# Design review: a nanobody against a bacterial KTSC domain-containing protein

The site on this bacterial KTSC domain-containing protein posed a mixed chemical problem. Its strands and helical surface offered aliphatic and aromatic side chains interspersed with charges, while an adjoining loop of small residues exposed polar backbone groups. A binder had to cover the nonpolar surface without leaving buried polar groups unpaired.

Target sequence: MRFEDVYFSKEDRYSIGLETDSGRYYISIPVSNGLVDYEEYYAIDTEQYKLFLGNKSAAIPFVEACRRHEHDDLLIQKPGTNRGTPV

Starting nanobody sequence: QVQLVESGGGLVQAGGSLRLSCAASGFTDSILITAWFRRAPGKEREFVAAIESIRDVTFYTDSVKGRFTISRDHAKNTVSLQMNSLRPEDTAVYYCAARTLDSDPSSRDVYGYWGQGTRVTVSA

Predicted starting complex, target first:
């Protein structure tokens, strides 16, 4: 897997990009479990990709839902037993 | 419903250049991403470069950054890979692949259309 960011929001702490091996678009958020910091990557469809790149504030409700674990079915990499919390 | 045909492969000395082309036909307006992959003898297929049609953003694997350039000709439905400063390690069969609008977004791999490949050999 190879995640390549197209856009990074410092203020709202998320990224949008392409997973180049599979061709899937994503939005990602930083998480930490106290031992390591890493990114959680959520698959998004083409319309979401267009919308979020064209209007950055439109991504916020989706990002916040990811932080509440409301989109775990979209995770490109399934979490392990020591899952981090959003930072 | 999309067909992809690669061309431009061949034999070249290290330090040389080649330009690969991927010609698309069929429902070409449905193409979201065109990508180049390569397979060296005895190795798994690996990503090389891609261009996406929404903002024409380009992507490269680290080993080709600065040497390879992907570009798209909208009028001709062609994606090209300009390969400069070629190395023996670039020797592979190069494949063009496409993701289209009708791809299943829940799939682990949404590149639904593939060309037959073009061979690139870089001699020392």
């Amino acid at each position: 897997m190879r995640f390549e960011d197209v856009y990074f929001s410092k203020e709202d702490r998320y990224s949008i990009g392409l997973e180049t091996d599979s061709g899937r678009y994503y939005i990602s958020i930083p998480v930490s479990n106290g031992l390591v910091d890493y990114e959680e990557y959520y698959a998004i469809d083409t319309e979401q990709y267009k919308l979020f790149l064209g209007n950055k504030s439109a991504a916020i409700p989706f990002v916040e839902a990811c932080r509440r674990h409301e989109h775990d079915d979209l995770l490109i990499q399934k979490p392990g037993t020591n899952r981090g919390t959003p930072v | 419903q999309v067909q992809l045909v690669e061309s431009g492969g061949g034999l070249v000395q290290a330090g040389g250049s080649l330009r690969l082309s991927c010609a698309a036909s069929g429902f070409t307006d449905s193409i979201l991403i065109t990508a180049w992959f390569r397979r060296a003898p005895g190795k798994e297929r690996e990503f090389v470069a891609a261009i996406e049609s929404i903002r024409d953003v380009t992507f490269y694997t680290d080993s080709v950054k600065g040497r390879f350039t992907i570009s798209r000709d909208h009028a001709k439905n062609t994606v090209s890979l300009q390969m400069n400063s070629l190395r023996p390690e670039d020797t592979a069969v190069y494949y063009c692949a496409a993701r289209t609008l009708d791809s299943d977004p829940s799939s682990r791999d949404v590149y639904g259309y593939w060309g037959q490949g073009t061979r690139v050999t870089v001699s020392a």

Residues are numbered sequentially along each chain, not by an antibody convention. All structures and outcomes here were computed rather than measured, and real binding may differ.

In the starting model, CDR1 and CDR2 lay against the target's strands and helix, and CDR3 met the target loop from Thr20 to Gly23, with framework residues alongside. Each mutant was built from the best design so far, and its mutations were carried forward only where stated.

## 1. Y111N

The bottom line on Y111N was far poorer predicted binding. Tyr111 in CDR3 had hydrogen-bonded to the backbone of target Thr20 and rested against Asp21, Ser22 and Gly23 in the same loop. With asparagine, the nanobody could not be placed reliably. The shorter amide probably could neither reach that backbone nor cover the loop as the ring had.

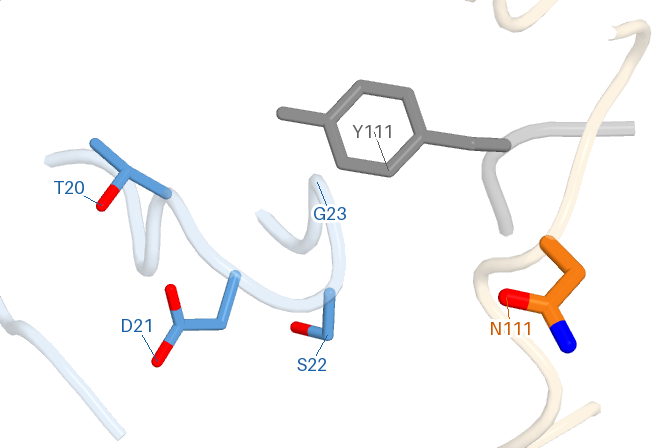
Y111N beside target Thr20, Asp21, Ser22 and Gly23, with the old side chain gray, the new one orange and target residues blue. In every panel, a dashed line is a polar contact in that particular model; the discussion ignores those that don't recur across predictions.

## 2. E52M

Relative to the best design so far, E52M was predicted to strongly disfavor complex formation. Glu52 in CDR2 had only grazed target Tyr25 and Tyr49, yet the mutant had no dependable binding mode. Such slight contacts did not explain the loss, although the glutamate may have helped to shape the nanobody's own loops.

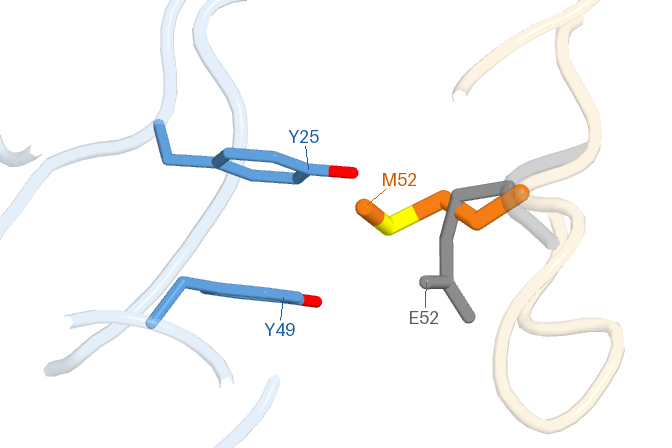
E52M near target Tyr25 and Tyr49.

## 3. I33L and R99D

The mutant carrying I33L and R99D was modelled as a much weaker binder. Ile33 in CDR1 had sat against target Leu18, Gly23 and Tyr25, while Arg99 in CDR3 had hydrogen-bonded to the backbone of that glycine and leaned on the same tyrosine. No convincing complex remained. Leucine branches differently, and aspartate lacks arginine's reach and hydrogen-bond donors, so either mutation could have been responsible.

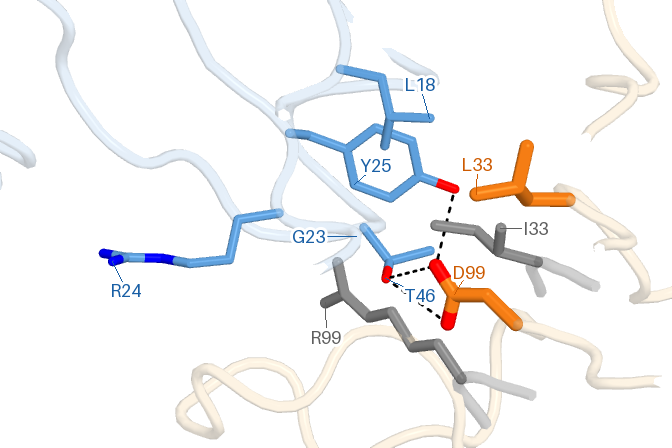
I33L and R99D with target Leu18, Gly23, Arg24, Tyr25 and Thr46.

## 4. R55S and Y111E

For R55S with Y111E, the prediction came down to far poorer binding. Arg55 in CDR2 had touched target Leu53, and binder Tyr111 had covered the target loop; the mutant's placement was uncertain. Putting a carboxylate in place of the ring near target Asp21 plausibly cost packing and added repulsion, but the effect of the serine could not be separated.

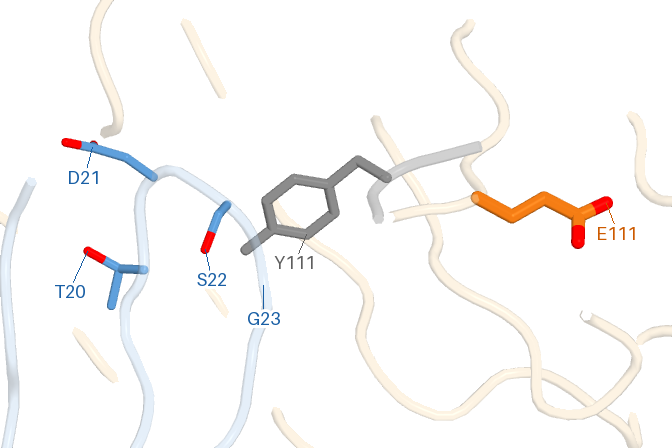
Y111E beside target Thr20, Asp21, Ser22 and Gly23.

## 5. I54R

Compared with the best design so far, I54R was expected to make complex formation much less favorable. Ile54 in CDR2 had nestled among target Tyr25, Tyr49 and Lys50, and arginine left no trustworthy arrangement of the two chains. A long, positively charged side chain probably fitted poorly against these rings and close to a lysine.

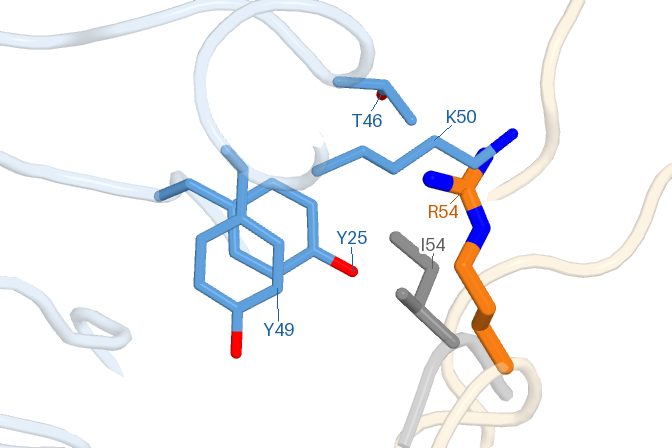
I54R with target Tyr25, Thr46, Tyr49 and Lys50.

## 6. R55M

The R55M mutant, built from the starting design, was predicted to be the stronger binder and was carried forward. Binder residue 55 lay against target Leu53 both before and after. Methionine is flexible like arginine but uncharged, so it likely met the leucine without the cost of drawing a charged group partly out of water.

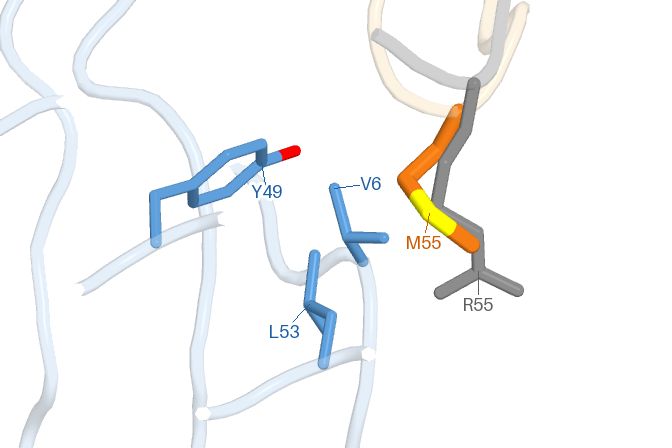
R55M near target Val6, Tyr49 and Leu53.

## 7. P105S and V110L

The net result of P105S with V110L was improved predicted binding, and both CDR3 mutations were kept. Pro105 had brushed target Arg24, Ala43, Ile44 and Asp45, whereas serine made no lasting contact. Leu110 preserved valine's backbone-to-backbone hydrogen bond with target Ser22 and its packing against target Arg24, though not against Gly23 in this model. Binder Met55 also eased away from target Leu53.

The contacts did not explain the gain. Leucine may have fitted better, or removing proline may have relaxed the loop, but neither mutation was tested alone.

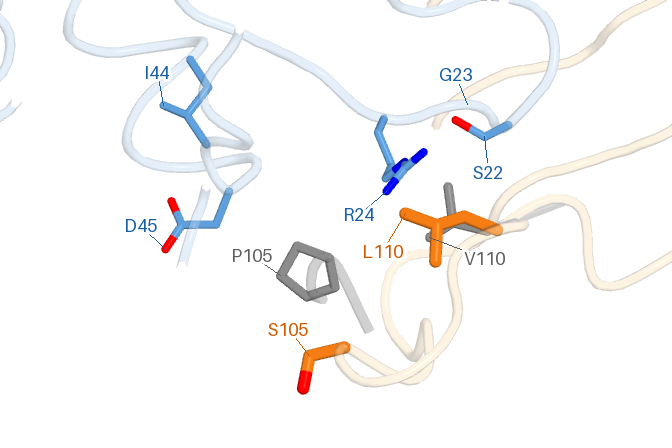
V110L and P105S with target Ser22, Gly23, Arg24, Ile44 and Asp45.

## 8. R108Y

Relative to the best design so far, R108Y left predicted complex formation about the same, and it was not kept. Arg108 in CDR3 had only skimmed target Ser22 and Arg24. Tyrosine packed against both and against target Met1, hydrogen-bonded to target Glu19, and made a backbone hydrogen bond with Arg24. Binder Thr61 and Ser107 also gained hydrogen bonds to target Arg2 and Arg24, respectively. The added bonds may have done little more than replace those made with water.

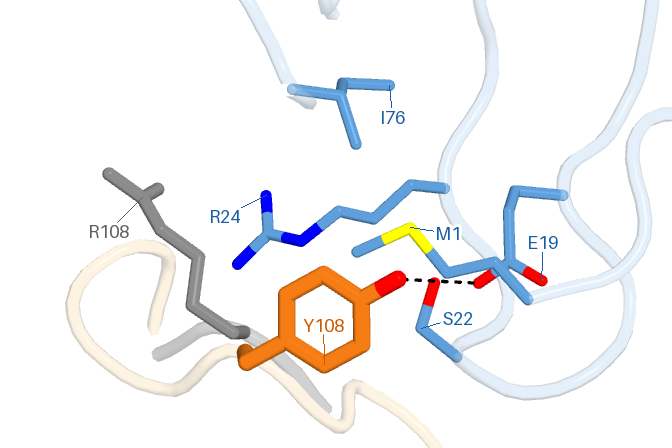
R108Y with target Met1, Glu19, Ser22, Arg24 and Ile76.

## 9. I54S

The I54S mutant was computed to be by far the weaker binder. Ile54 had by then been contacting target Thr46 as well as Tyr25, Tyr49 and Lys50. Serine scarcely reached Tyr49, and the binder's framework Phe37 lost its contact with target Asp21. A small polar side chain probably left this nonpolar patch underfilled.

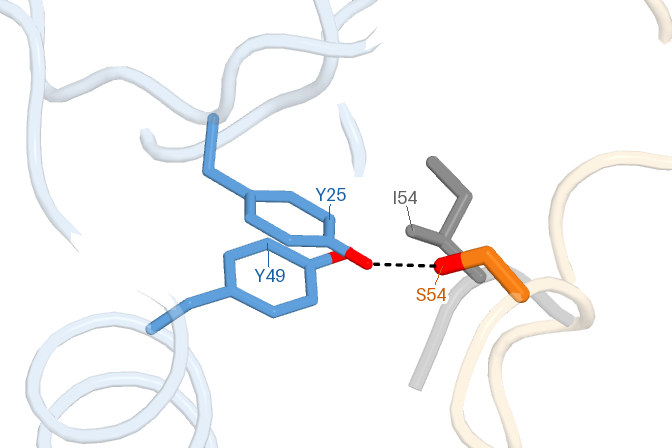
I54S beside target Tyr25 and Tyr49.

## 10. I54H and F59W

Together, I54H and F59W came down to far poorer predicted binding. The nanobody adopted a different pose. Binder residue 54 left its tyrosine-lined patch for target Leu18. Binder Phe59 had covered target Glu4, Val6, Leu18 and Thr20, whereas tryptophan met target Val6, Leu53 and Lys56. The polar histidine, the larger indole or both may have been incompatible with the original fit.

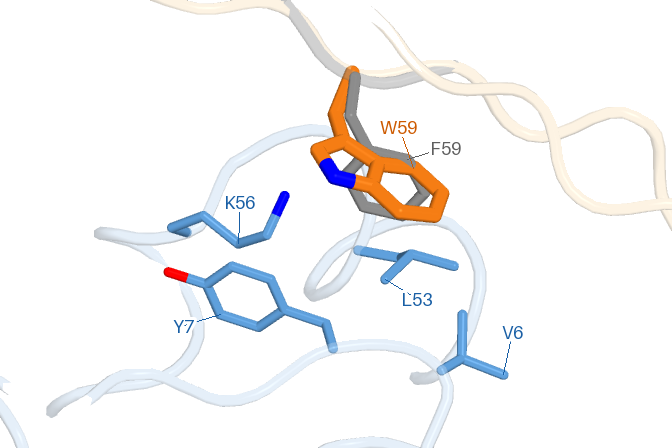
F59W with target Val6, Tyr7, Leu53 and Lys56.

## 11. M55I

Against the best design so far, M55I was predicted to favor complex formation, and it was carried forward with Ser105 and Leu110. Met55 had retained only a glancing contact with target Leu53. Isoleucine engaged both Val6 and Leu53 on the target, although binder Ile54 lost its contact with target Thr46. The branched, less flexible side chain seemed better shaped to bridge strand and helix.

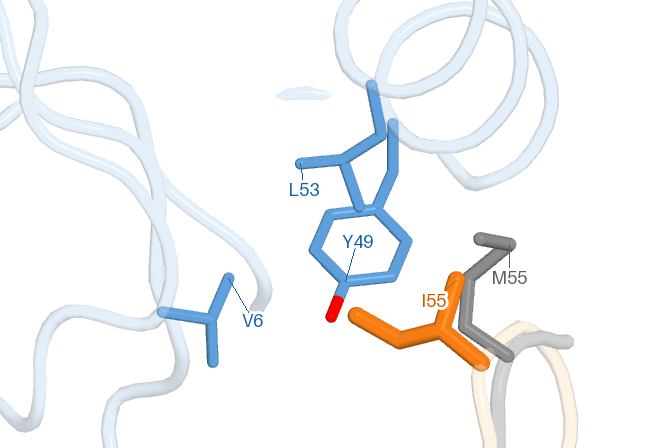
M55I near target Val6, Tyr49 and Leu53.

## 12. L32W and E52I

The mutant with L32W and E52I was expected to bind much more weakly. Leu32 in CDR1 had rested on target Thr46, and binder Glu52 had lain at the fringe of target Tyr25 and Tyr49. No reliable complex emerged. Tryptophan may have crowded the helix, but replacing Glu52 alone had already proved costly, so the loss could not be assigned to position 32.

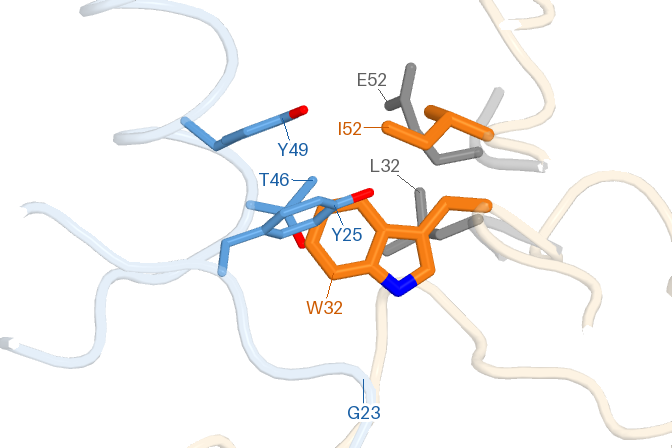
L32W and E52I with target Gly23, Tyr25, Thr46 and Tyr49.

## 13. R99Q and Y111L

The bottom line on R99Q with Y111L was much poorer modelled binding. Binder Arg99 had been hydrogen-bonding to target Thr46 as well as the Gly23 backbone, while lying against Tyr25. Binder Tyr111 had bonded to the backbone of target Thr20. The mutant could not be positioned with confidence. Glutamine is shorter than arginine and leucine has no hydroxyl, so either could have disrupted the hold on the target loop.

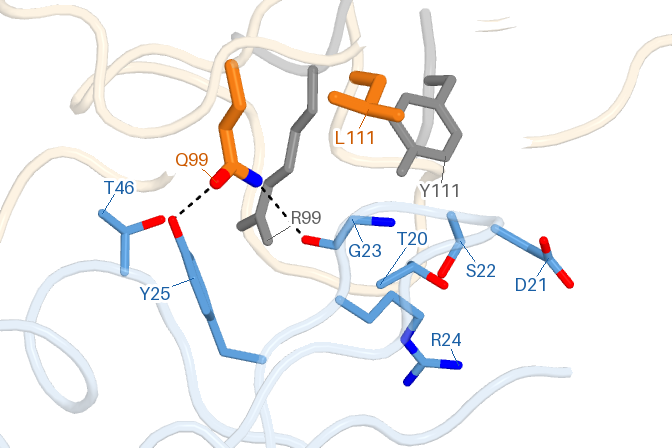
R99Q and Y111L with target Thr20 through Tyr25 and Thr46.

## 14. R99Y

Relative to the best design so far, R99Y was predicted to sharply disfavor complex formation. The arginine's contacts with target Gly23, Tyr25 and Thr46 gave way to an ill-defined complex. This single mutation isolated position 99 and suggested that a rigid ring, even one bearing a hydroxyl, could not replace a flexible chain tipped with hydrogen-bond donors.

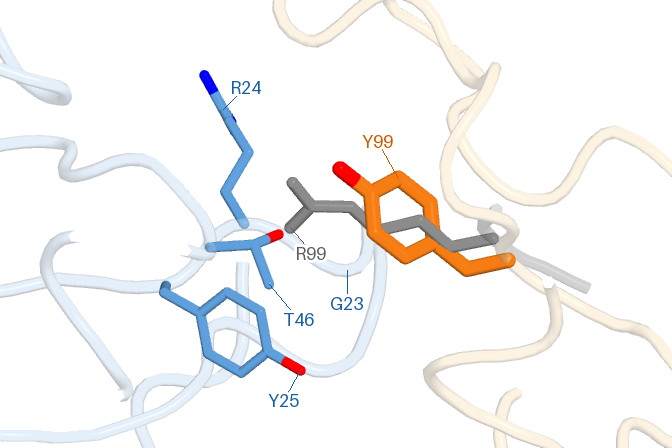
R99Y beside target Gly23, Arg24, Tyr25 and Thr46.

## 15. I55R

The I55R mutant, which restored the starting residue, was modelled as the weaker binder. Arginine still touched target Leu53 and added a hydrogen bond to its backbone, but it gave up isoleucine's contact with target Val6 and brought positive charge near target Lys56. Lost packing and repulsion probably outweighed the new bond.

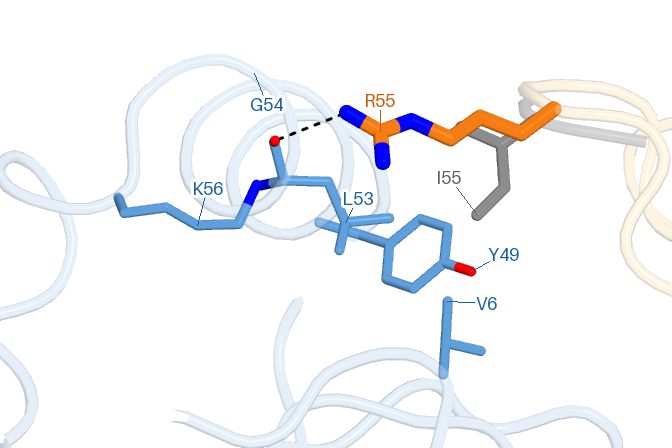
I55R with target Val6, Tyr49, Leu53, Gly54 and Lys56.

## 16. I54S

For I54S, now next to Ile55, the prediction was far poorer binding. Isoleucine had packed against target Tyr25, Tyr49 and Lys50, while serine made only faint contact with Tyr49 and Lys50. The neighboring isoleucine apparently could not compensate for the missing nonpolar bulk.

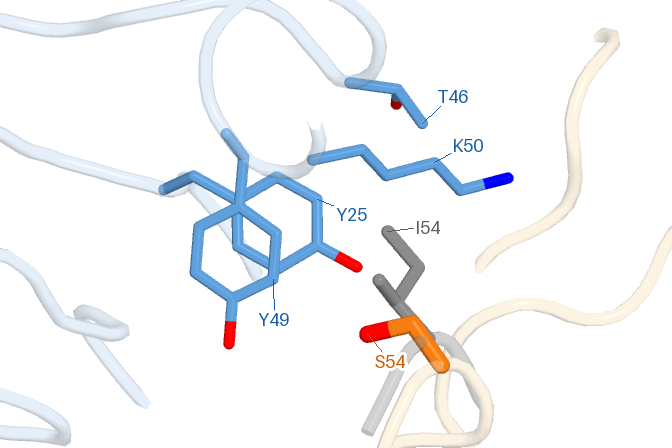
I54S with target Tyr25, Thr46, Tyr49 and Lys50.

## 17. L110F

Compared with the best design so far, L110F was expected to disfavor complex formation. In these models, leucine and phenylalanine both made the backbone hydrogen bond with target Ser22 and lay against target Gly23 and Arg24. Across the interface, however, binder Ile55 lost its packing against target Leu53. The larger ring may have shifted the nanobody enough to loosen CDR2.

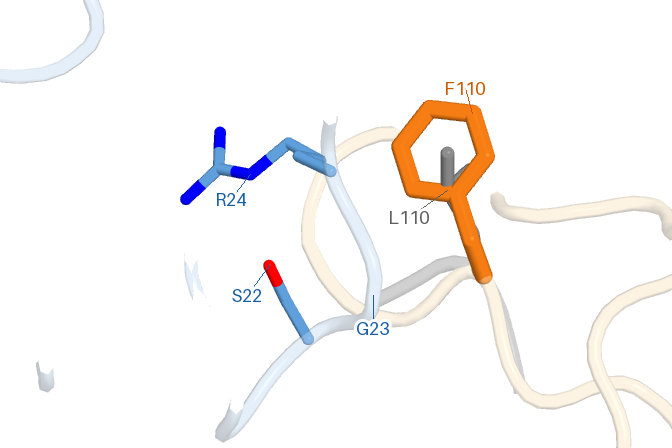
L110F beside target Ser22, Gly23 and Arg24.

## 18. E52W and Y111T

The mutant carrying E52W and Y111T was predicted to be a far weaker binder. It had no well-defined placement on the target. Tryptophan added bulk where glutamate had lightly touched target Tyr25 and Tyr49, and threonine was probably too short to reproduce tyrosine's contacts from target Thr20 to Gly23. Both positions had been sensitive to single mutations, so either could have accounted for the loss.

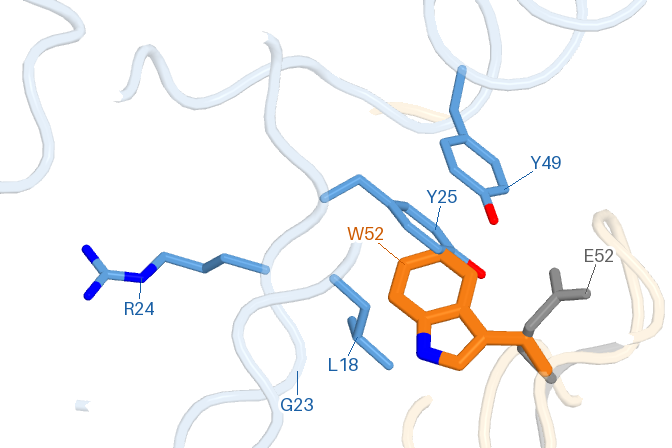
E52W with target Leu18, Gly23, Arg24, Tyr25 and Tyr49.

## What this target wanted from a binder

The best design overall carried R55I, P105S and V110L. It was predicted to bind far better than the starting nanobody, with a confidently modelled interface.

Final sequence: QVQLVESGGGLVQAGGSLRLSCAASGFTDSILITAWFRRAPGKEREFVAAIESIIDVTFYTDSVKGRFTISRDHAKNTVSLQMNSLRPEDTAVYYCAARTLDSDSSSRDLYGYWGQGTRVTVSA

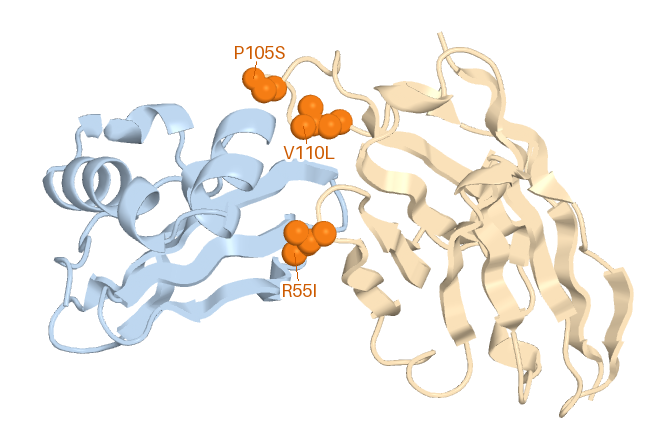
The final complex, with the target pale blue, the binder pale orange and side chains that differ from the start as orange spheres.

At the target loop, the predictions favored binder side chains that could both reach the backbone and pack nearby: Tyr111 for target Thr20, and Arg99 for target Gly23. Binder position 110 added a backbone hydrogen bond with target Ser22. Leucine was preferred there to phenylalanine, while its advantage over valine was seen only together with P105S.

On the strands and helix, the predictions favored branched aliphatic side chains, with Ile54 against target Tyr25, Tyr49 and Lys50, and Ile55 between target Val6 and Leu53. Binder Leu32, Ile33 and Phe59 extended this packing but were mutated only alongside other positions. The contacts of binder Phe37, Phe47 and Val57 went untested, as did the salt bridge from binder Asp62 to target Arg2.

The predictions argued against serine or arginine at binder position 54, arginine at 55, and replacing Arg99 or Tyr111. They also favored keeping Glu52 despite its marginal contact, and gave no reward for the extra contacts of Tyr108, so the extent of a residue's contacts was an unreliable guide to its value.